The target is an OsmC family peroxiredoxin from Chloroflexota, one of a group of enzymes that reduce peroxides using cysteine thiols. The sequence used here may be a single domain of the protein.

Target sequence: MDKVQVVLDNNYRTTISARHHLFHSDSPNEGGGDTASTPEEVLLGALGSCMAMTAKMYANRKGWALERVEVTLSLQRFNGKEYANYSGDAPFVHEITENIQFFGDLDAEQLARLKEISHKCPVRRVLANPVFFVEPVLEG

The site is a mostly helical surface, and the binder is a nanobody of 114 residues, numbered sequentially rather than by an antibody scheme.

Starting design: QVQLQESGGGLVQAGGSLRLSCAASGSSFYFLFMGWYRQAPGKQREFVAISDDDRAEYAGSVKGRFTISRDNAKNTVYLQMNSLEPEDTAVYYCNVMNFYGEYWGQGTQVTVSA

Computed backbone of the complex, before any changes:
């Protein structure tokens, strides 16, 4: 995977380069210009896109008539001590609510399978498992 | 760059067994689909088996004789081939896929003698 570059010059609006594509992120009005989605909105957009693309790829391979996918996502933070069934020690945990709808000439079994498959998307797997952050070694 | 290397092919007598392996290198991307295709001389490449992580599908001609499995930690897919028949003779190709791309191995020869 090629590198993603993010440049911030002034204010809070960033320019993000991924291969030959550009897009932006910004802060809401009181902190930025509200000229683009916030970082958290971009994160949810990446997840929703991945879920939809995964379902579409599966449907294409199966020859299923999937015509449209709509994903609605939200993110909420909770105190770790107050989140039901959380036994870890993190002071905060995050909950992502996922709603996904499939449209097309699809029966109930196909719809249920597409939902299961969408949960196997690689971005969701990155979010659901440990992630390690390292700094590059200077090599010259 | 993703590279796939198949192994485990060879010559075997009818009724025998072989286990194919395919390891992906050059990328750590998760592949939703990992599977096997084969091509006999003079024929088109045909589907053999595929895994979408928690389920497997098989071509009718191999169902009950072949078993696909995978090890996601090693980015490796396996094909256990039992009760081999001369009609199973082919070059077997590993195939892996996600929405970033579809990748193919170089192929491994399986020859089943009568």
């Amino acid at each position: 995977m090629d590198k993603v570059q993010v440049v911030l010059d002034n204010n809070y609006r960033t320019t993000i380069s991924a291969r030959h594509h550009l897009f932006h992120s910004d802060s809401p009005n009181e902190g930025g210009g509200d000229t683009a989605s916030t970082p958290e909105e971009v994160l949810l957009g990446a997840l929703g896109s991945c879920m939809a693309m995964t379902a579409k790829m599966y449907a294409n391979r199966k020859g299923w008539a999937l015509e449209r996918v709509e994903v609605t996502l939200s993110l909420q933070r909770f105190n770790g001590k107050e989140y039901a069934n959380y036994s870890g020690d993190a002071p905060f945990v995050h909950e992502i609510t996922e709603n996904i709808q499939f449209f097309g000439d699809l029966d109930a079994e196909q719809l249920a399978r597409l939902k299961e498959i969408s949960h196997k998307c690689p971005v969701r797997r990155v979010l659901a498992n440990p992630v390690f952050f390292v700094e590059p070694v200077l090599e010259g | 760059q993703v590279q796939l290397q198949e192994s485990g092919g060879g010559l075997v007598q009818a009724g025998g067994s072989l286990r194919l392996s395919c390891a992906a290198s050059g990328s750590s991307f998760y592949f939703l689909f990992m599977g096997w295709y084969r091509q006999a001389p003079g024929k088109q490449r045909e589907f053999v088996a595929i895994s979408d992580d928690d389920r497997a599908e098989y071509a009718g001609s191999v169902k009950g004789r072949f078993t696909i499995s995978r090890d996601n930690a090693k980015n490796t897919v396996y094909l256990q081939m039992n009760s081999l028949e001369p009609e199973d003779t082919a070059v077997y190709y590993c195939n892996v896929m996600n929405f970033y791309g579809e990748y193919w191995g170089q192929g491994t020869q399986v020859t089943v003698s009568a």

On the target, one helical stretch presents C50, M53, T54, M57, Y58, R61 and K62, and a second region presents R113, E116, I117, K120, C121, P122, R125 and V126, with M1 nearby. The site thus mixes nonpolar side chains with charged ones, most of them positive. All structures and outcomes described here come from computation, not measurement. Each variant is made from, and compared with, the best design so far, called the reference.

## Variant 1: F33N and D52W

With F33N in CDR1 and D52W in CDR2, predicted binding is weaker. In the starting design, binder F33 lies against target M57, Y58 and R61, while binder D52 hydrogen-bonds to target Y58, touches I117 and forms a salt bridge with R113. The variant cannot be placed reliably. Losing nonpolar surface or replacing a small acid with a bulky ring could each be responsible.

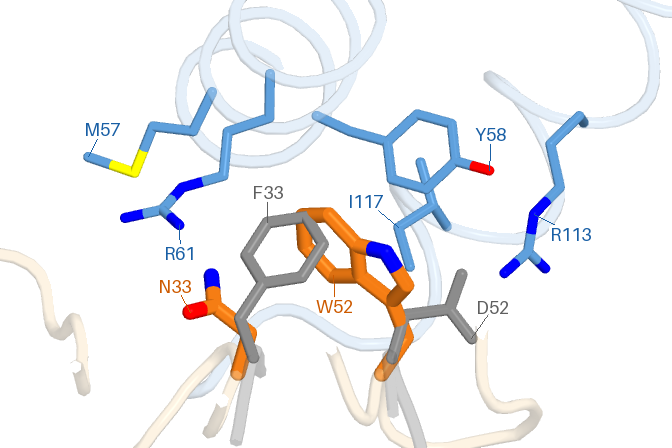
F33N and D52W beside target M57, Y58, R61, R113 and I117, with old side chains in gray, new ones in orange and target residues in blue. Each close-up shows one of several predicted models, with close polar atoms joined by dashes; the text counts only contacts that most of the models share.

## Variant 2: Y30H

Computed binding goes down with Y30H in CDR1. The binder's tyrosine rests on target R125 and hydrogen-bonds to it, whereas the histidine variant has no dependable pose. A shorter, more polar ring may cover the arginine less well. The starting design remains the reference.

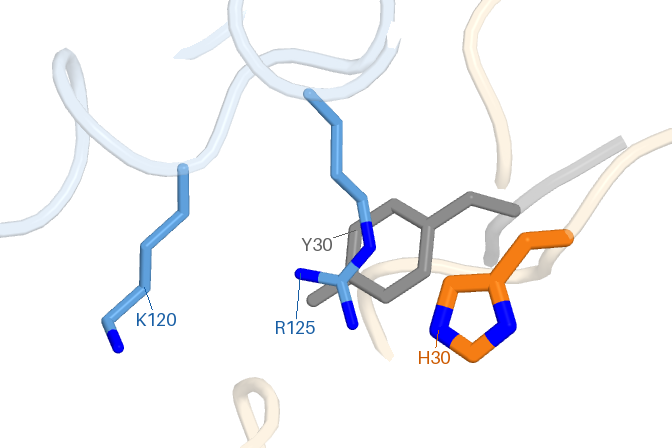
Y30H beside target K120 and R125.

## Variant 3: Y30W

Y30W, at the same position, makes predicted binding stronger. Tryptophan gives up the hydrogen bond to target R125 but still lies against that residue, extends over K120 and P122, and hydrogen-bonds to the K120 backbone. The broad indole probably suits a patch formed by a proline ring and the hydrocarbon stems of basic residues. This variant becomes the reference.

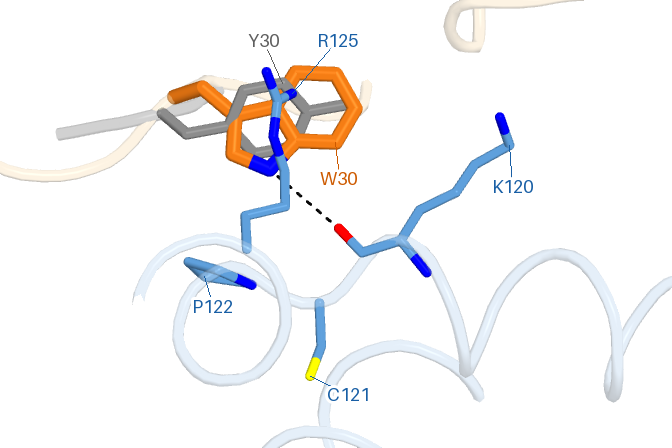
Y30W with target K120, C121, P122 and R125.

## Variant 4: F29L and R55G

Combining F29L in CDR1 with R55G in CDR2 sends computed binding sharply down. In the reference, binder F29 contacts target M1, P122 and V126, and binder R55 pairs with target E116 while lying against the similarly charged R113. The variant's placement is too uncertain to interpret. One edit shrinks a nonpolar side chain and the other removes a side chain entirely, but their effects cannot be separated.

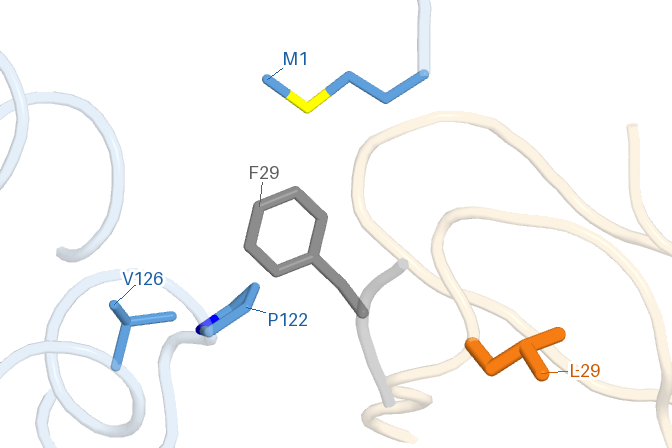
F29L near target M1, P122 and V126, with the variant laid onto the earlier design's pose.

## Variant 5: F29Y

Predicted binding is weaker with F29Y. The binder's ring still meets target P122 but loses M1 and V126. Since tyrosine adds only a hydroxyl, this nonpolar patch seems to accommodate a polar tip poorly. F29 is retained.

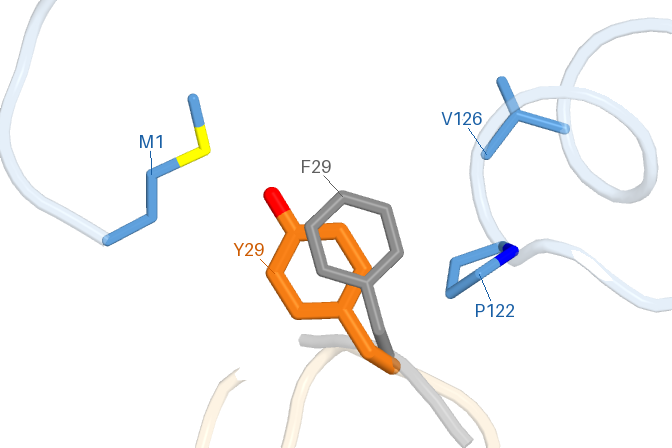
F29Y with target M1, P122 and V126.

## Variant 6: D52N and D53F

The CDR2 edits D52N and D53F leave predicted binding much weaker. Binder D52 normally engages target Y58 and R113, and binder D53 forms a salt bridge with target K120. No trustworthy pose emerges for the variant. Both edits remove negative charge opposite basic residues, a plausible cause, although the bulk of phenylalanine may also matter.

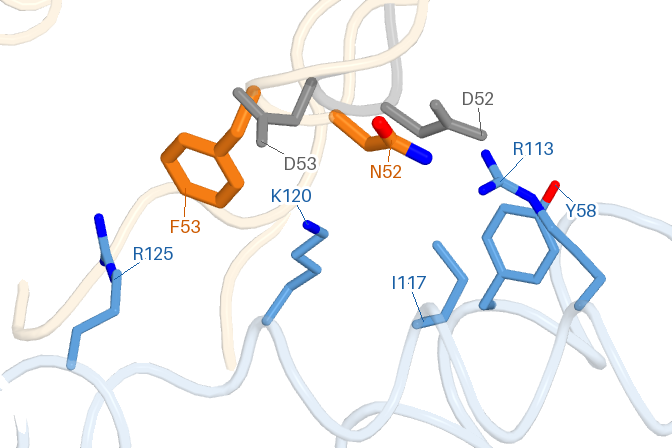
D52N and D53F near target Y58, R113, I117, K120 and R125.

## Variant 7: F29Y and D54E

When F29Y is joined by D54E in CDR2, computed binding goes down steeply. Binder D54 bridges target R113 and K120, close to the acidic E116, and binder F29 covers target M1, P122 and V126. The variant's pose is unresolved. F29Y alone costs less, which suggests that lengthening the acid adds a penalty in this combination, even though its charge is preserved.

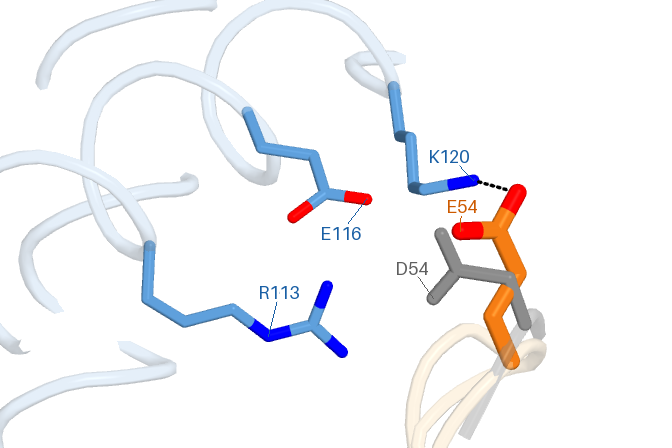
D54E beside target R113, E116 and K120.

## Variant 8: M97E and F99P

With M97E and F99P in CDR3, computed binding goes up. Binder E97 keeps the methionine's contact with target M57 and adds a salt bridge to R61. Binder P99 retains target M53 and P122, gives up C50 and M57, and gains T54. Elsewhere, binder I50 and N95 engage target R61, and binder Y100 meets target P122.

The new charge pair and a stiffer loop could both help, but this comparison cannot divide the credit. Both edits are carried forward.

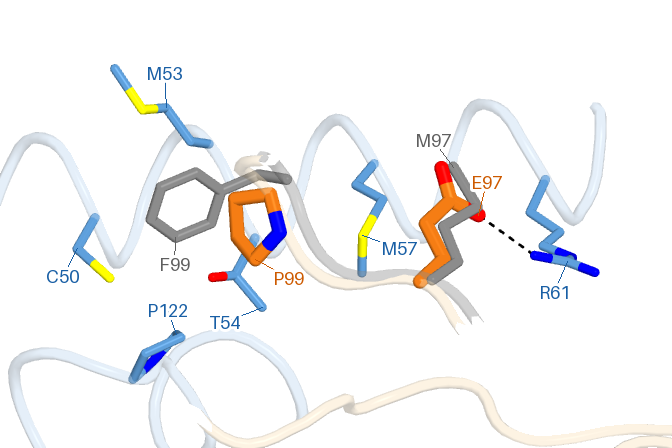
M97E and F99P with target C50, M53, T54, M57, R61 and P122.

## Variant 9: W30G and R55Y

W30G in CDR1 and R55Y in CDR2 together make predicted binding weaker. Glycine keeps no consistent contact where the binder's tryptophan covered target K120, P122 and R125. Binder Y55 still lies against target R113, without the arginine's like charge. The uncovered patch is a likely cost, though neither edit is tested alone.

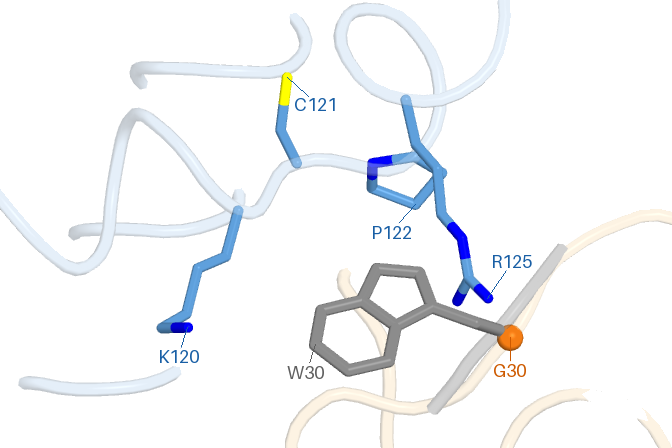
W30G with target K120, C121, P122 and R125.

## Variant 10: E57K

Computed binding goes down after the CDR2 charge reversal E57K. Binder E57 forms a salt bridge with target K62, whereas the lysine finds no lasting partner. This single edit suggests that an acid is useful opposite K62, and the reference keeps it.

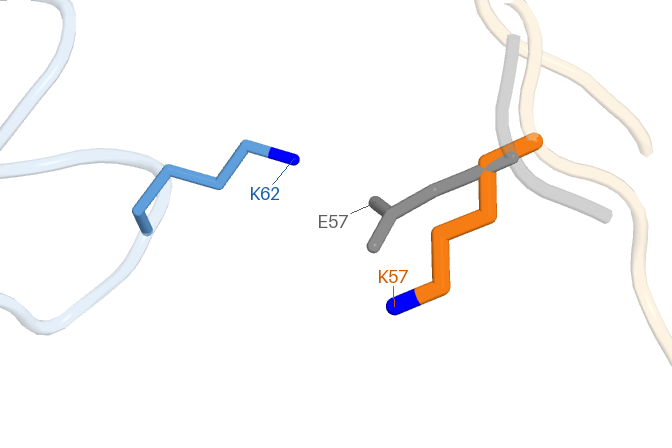
E57K beside target K62.

## Variant 11: W30L and F33I

Predicted binding is essentially unchanged by W30L and F33I in CDR1. Binder L30 touches only target R125, losing K120, P122 and the backbone hydrogen bond. Binder I33 keeps target Y58 and R61 but not M57. These losses do not explain the level outcome, and one edit may offset the other. Aliphatic residues are tolerated here as a pair, but the reference stands.

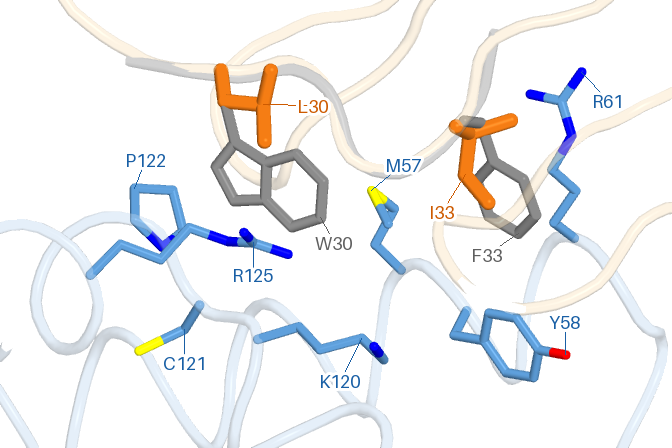
W30L and F33I with target M57, Y58, R61, K120, P122 and R125.

## Variant 12: F33L and N95L

F33L in CDR1 and N95L in CDR3 give stronger predicted binding. Binder L33 meets the same target residues as phenylalanine, namely M57, Y58 and R61. Binder L95 only grazes target R61, to which the asparagine hydrogen-bonded. Meanwhile, binder D52 gains contact with target I117, and binder D54 is no longer close to target E116.

A subtly better seating of CDR2 may explain the gain, which cannot be assigned to either leucine. Both enter the reference.

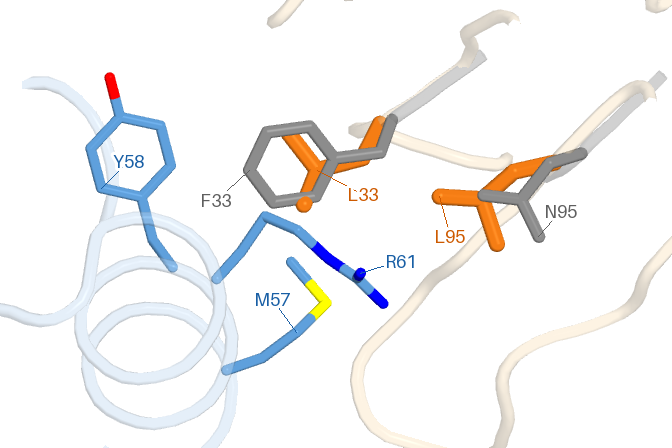
F33L and N95L with target M57, Y58 and R61.

## Variant 13: L33P

Computed binding goes far down with L33P in CDR1. Proline touches target M57 but loses Y58 and R61. Binder framework residue Y37 also loses its hydrogen bond to target R61, and binder D52 loses its polar links to target Y58 and R113. Proline's short reach and constrained backbone probably disturb the surrounding interface as well as its own position.

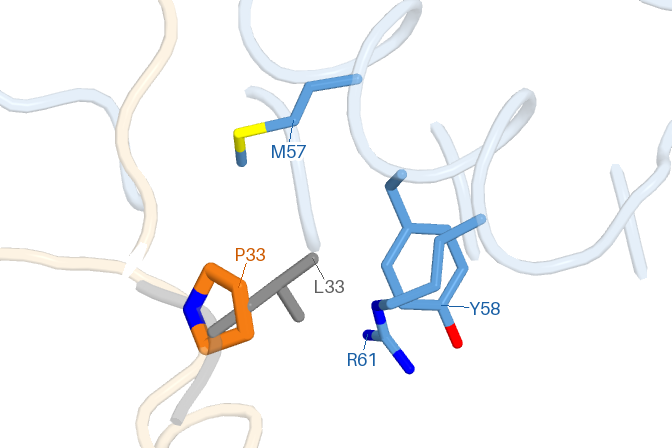
L33P with target M57, Y58 and R61.

## Variant 14: D54R and R55Y

Under the CDR2 edits D54R and R55Y, predicted binding is weaker. Binder R54 pairs with target E116 in place of the aspartate's salt bridges to R113 and K120. Binder Y55 stays against target R113 but cannot form the arginine's salt bridge to E116, and binder D53 no longer lies against target K120. The E116 pairing thus merely changes hands while links to basic residues are lost, which may account for the decline.

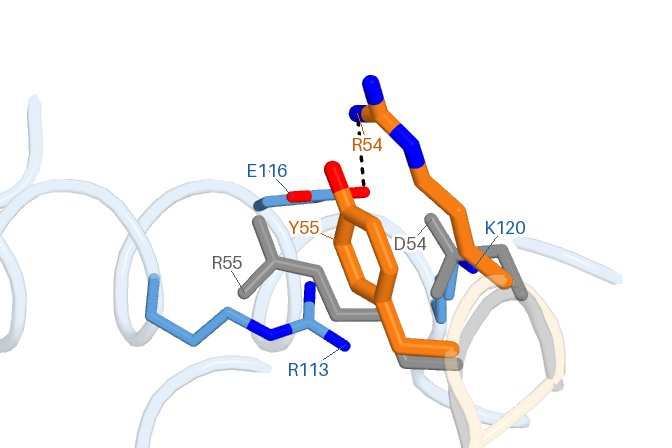
D54R and R55Y with target R113, E116 and K120.

## Variant 15: E97R

E97R in CDR3 takes computed binding down. Arginine preserves the contact with target M57 but not the salt bridge to R61. Binder E102 also loses its pairing with target R61, and binder D54 again sits near target E116. With the M57 contact intact, charge is the likely reason to prefer glutamate over arginine here.

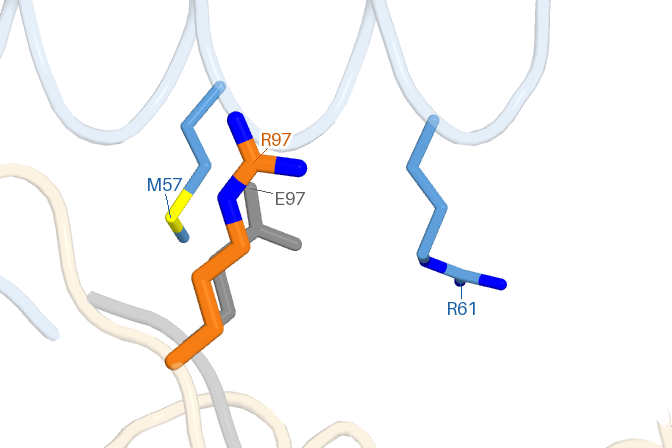
E97R with target M57 and R61.

## Variant 16: D52E and D54E

Lengthening two CDR2 acids, through D52E and D54E, yields weaker predicted binding. Binder E52 keeps target Y58 and R113 and gains a salt bridge to K62, but loses I117. Binder E54 keeps target K120, loses R113 and approaches the like charge of E116. Binder I50 also leaves target R61. As in variant 7, the right charge appears insufficient when its reach changes.

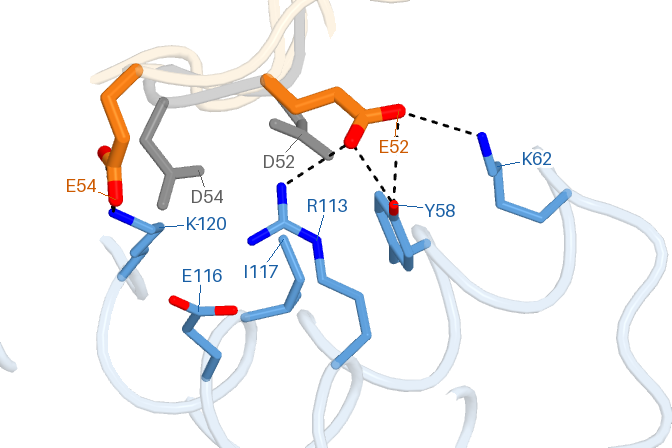
D52E and D54E with target Y58, K62, R113, E116, I117 and K120.

## Variant 17: W30Y and E97L

Predicted binding is far weaker with W30Y in CDR1 and E97L in CDR3. Binder Y30 contacts only target R125, and binder L97 keeps target M57 without the salt bridge to R61. Binder F29 slips from target P122 and V126, and binder I50 from target R61. Binder D53 gains a salt bridge to target R125, but binder D54 nears target E116. Judging from variants 3 and 15, both edits probably contribute.

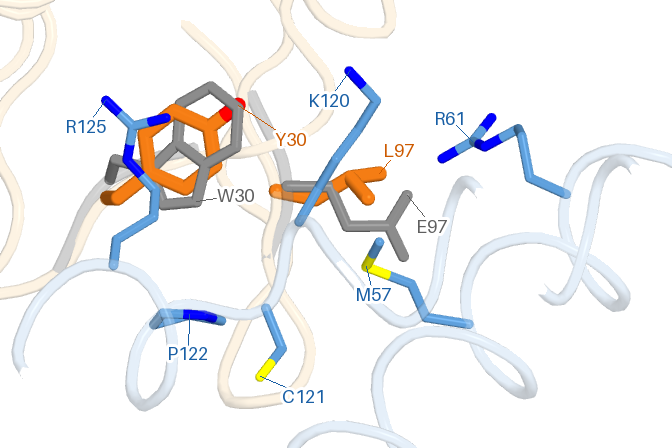
W30Y and E97L with target M57, R61, K120, P122 and R125.

## The final design and its site

The best design is variant 12, which carries Y30W, F33L, N95L, M97E and F99P. Its predicted binding is far stronger than that of the starting design, and its interface is modelled with confidence.

Final design: QVQLQESGGGLVQAGGSLRLSCAASGSSFWFLLMGWYRQAPGKQREFVAISDDDRAEYAGSVKGRFTISRDNAKNTVYLQMNSLEPEDTAVYYCLVENPYGEYWGQGTQVTVSA

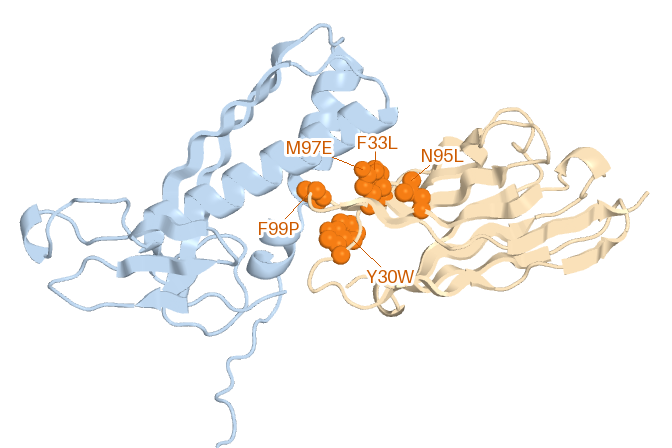
The whole final complex, with the target in pale blue, the binder in pale orange and side chains that differ from the start as orange spheres.

The predictions favor a binder that covers the target's nonpolar surfaces and sets acids against its basic residues. In CDR1, they favor phenylalanine at position 29, over target M1, P122 and V126, and tryptophan at 30, across target K120, P122 and R125, although leucine at 30 is tolerated alongside F33I. Position 33 suits a sizeable hydrophobic side chain against target M57, Y58 and R61, with no need for an aromatic ring.

In CDR2, the favored arrangement has aspartates at 52, 53 and 54 facing target R113 and K120, arginine at 55 facing target E116, and glutamate at 57 facing target K62. In CDR3, glutamate at 97 joins binder E102 and Y37 around target R61, and proline at 99 sits on target M53, T54 and P122. The support for binder L33, L95 and P99 as improvements, and for keeping D52, D53, D54 and R55, rests on paired edits.

The clearest changes to avoid are tyrosine at binder position 29, histidine at 30, proline at 33, and positive charge at 57 or 97. The predictions also disfavor the tested combinations that neutralize, reverse or lengthen the CDR2 aspartates, suggesting that this target needs negative charge placed at the right distance.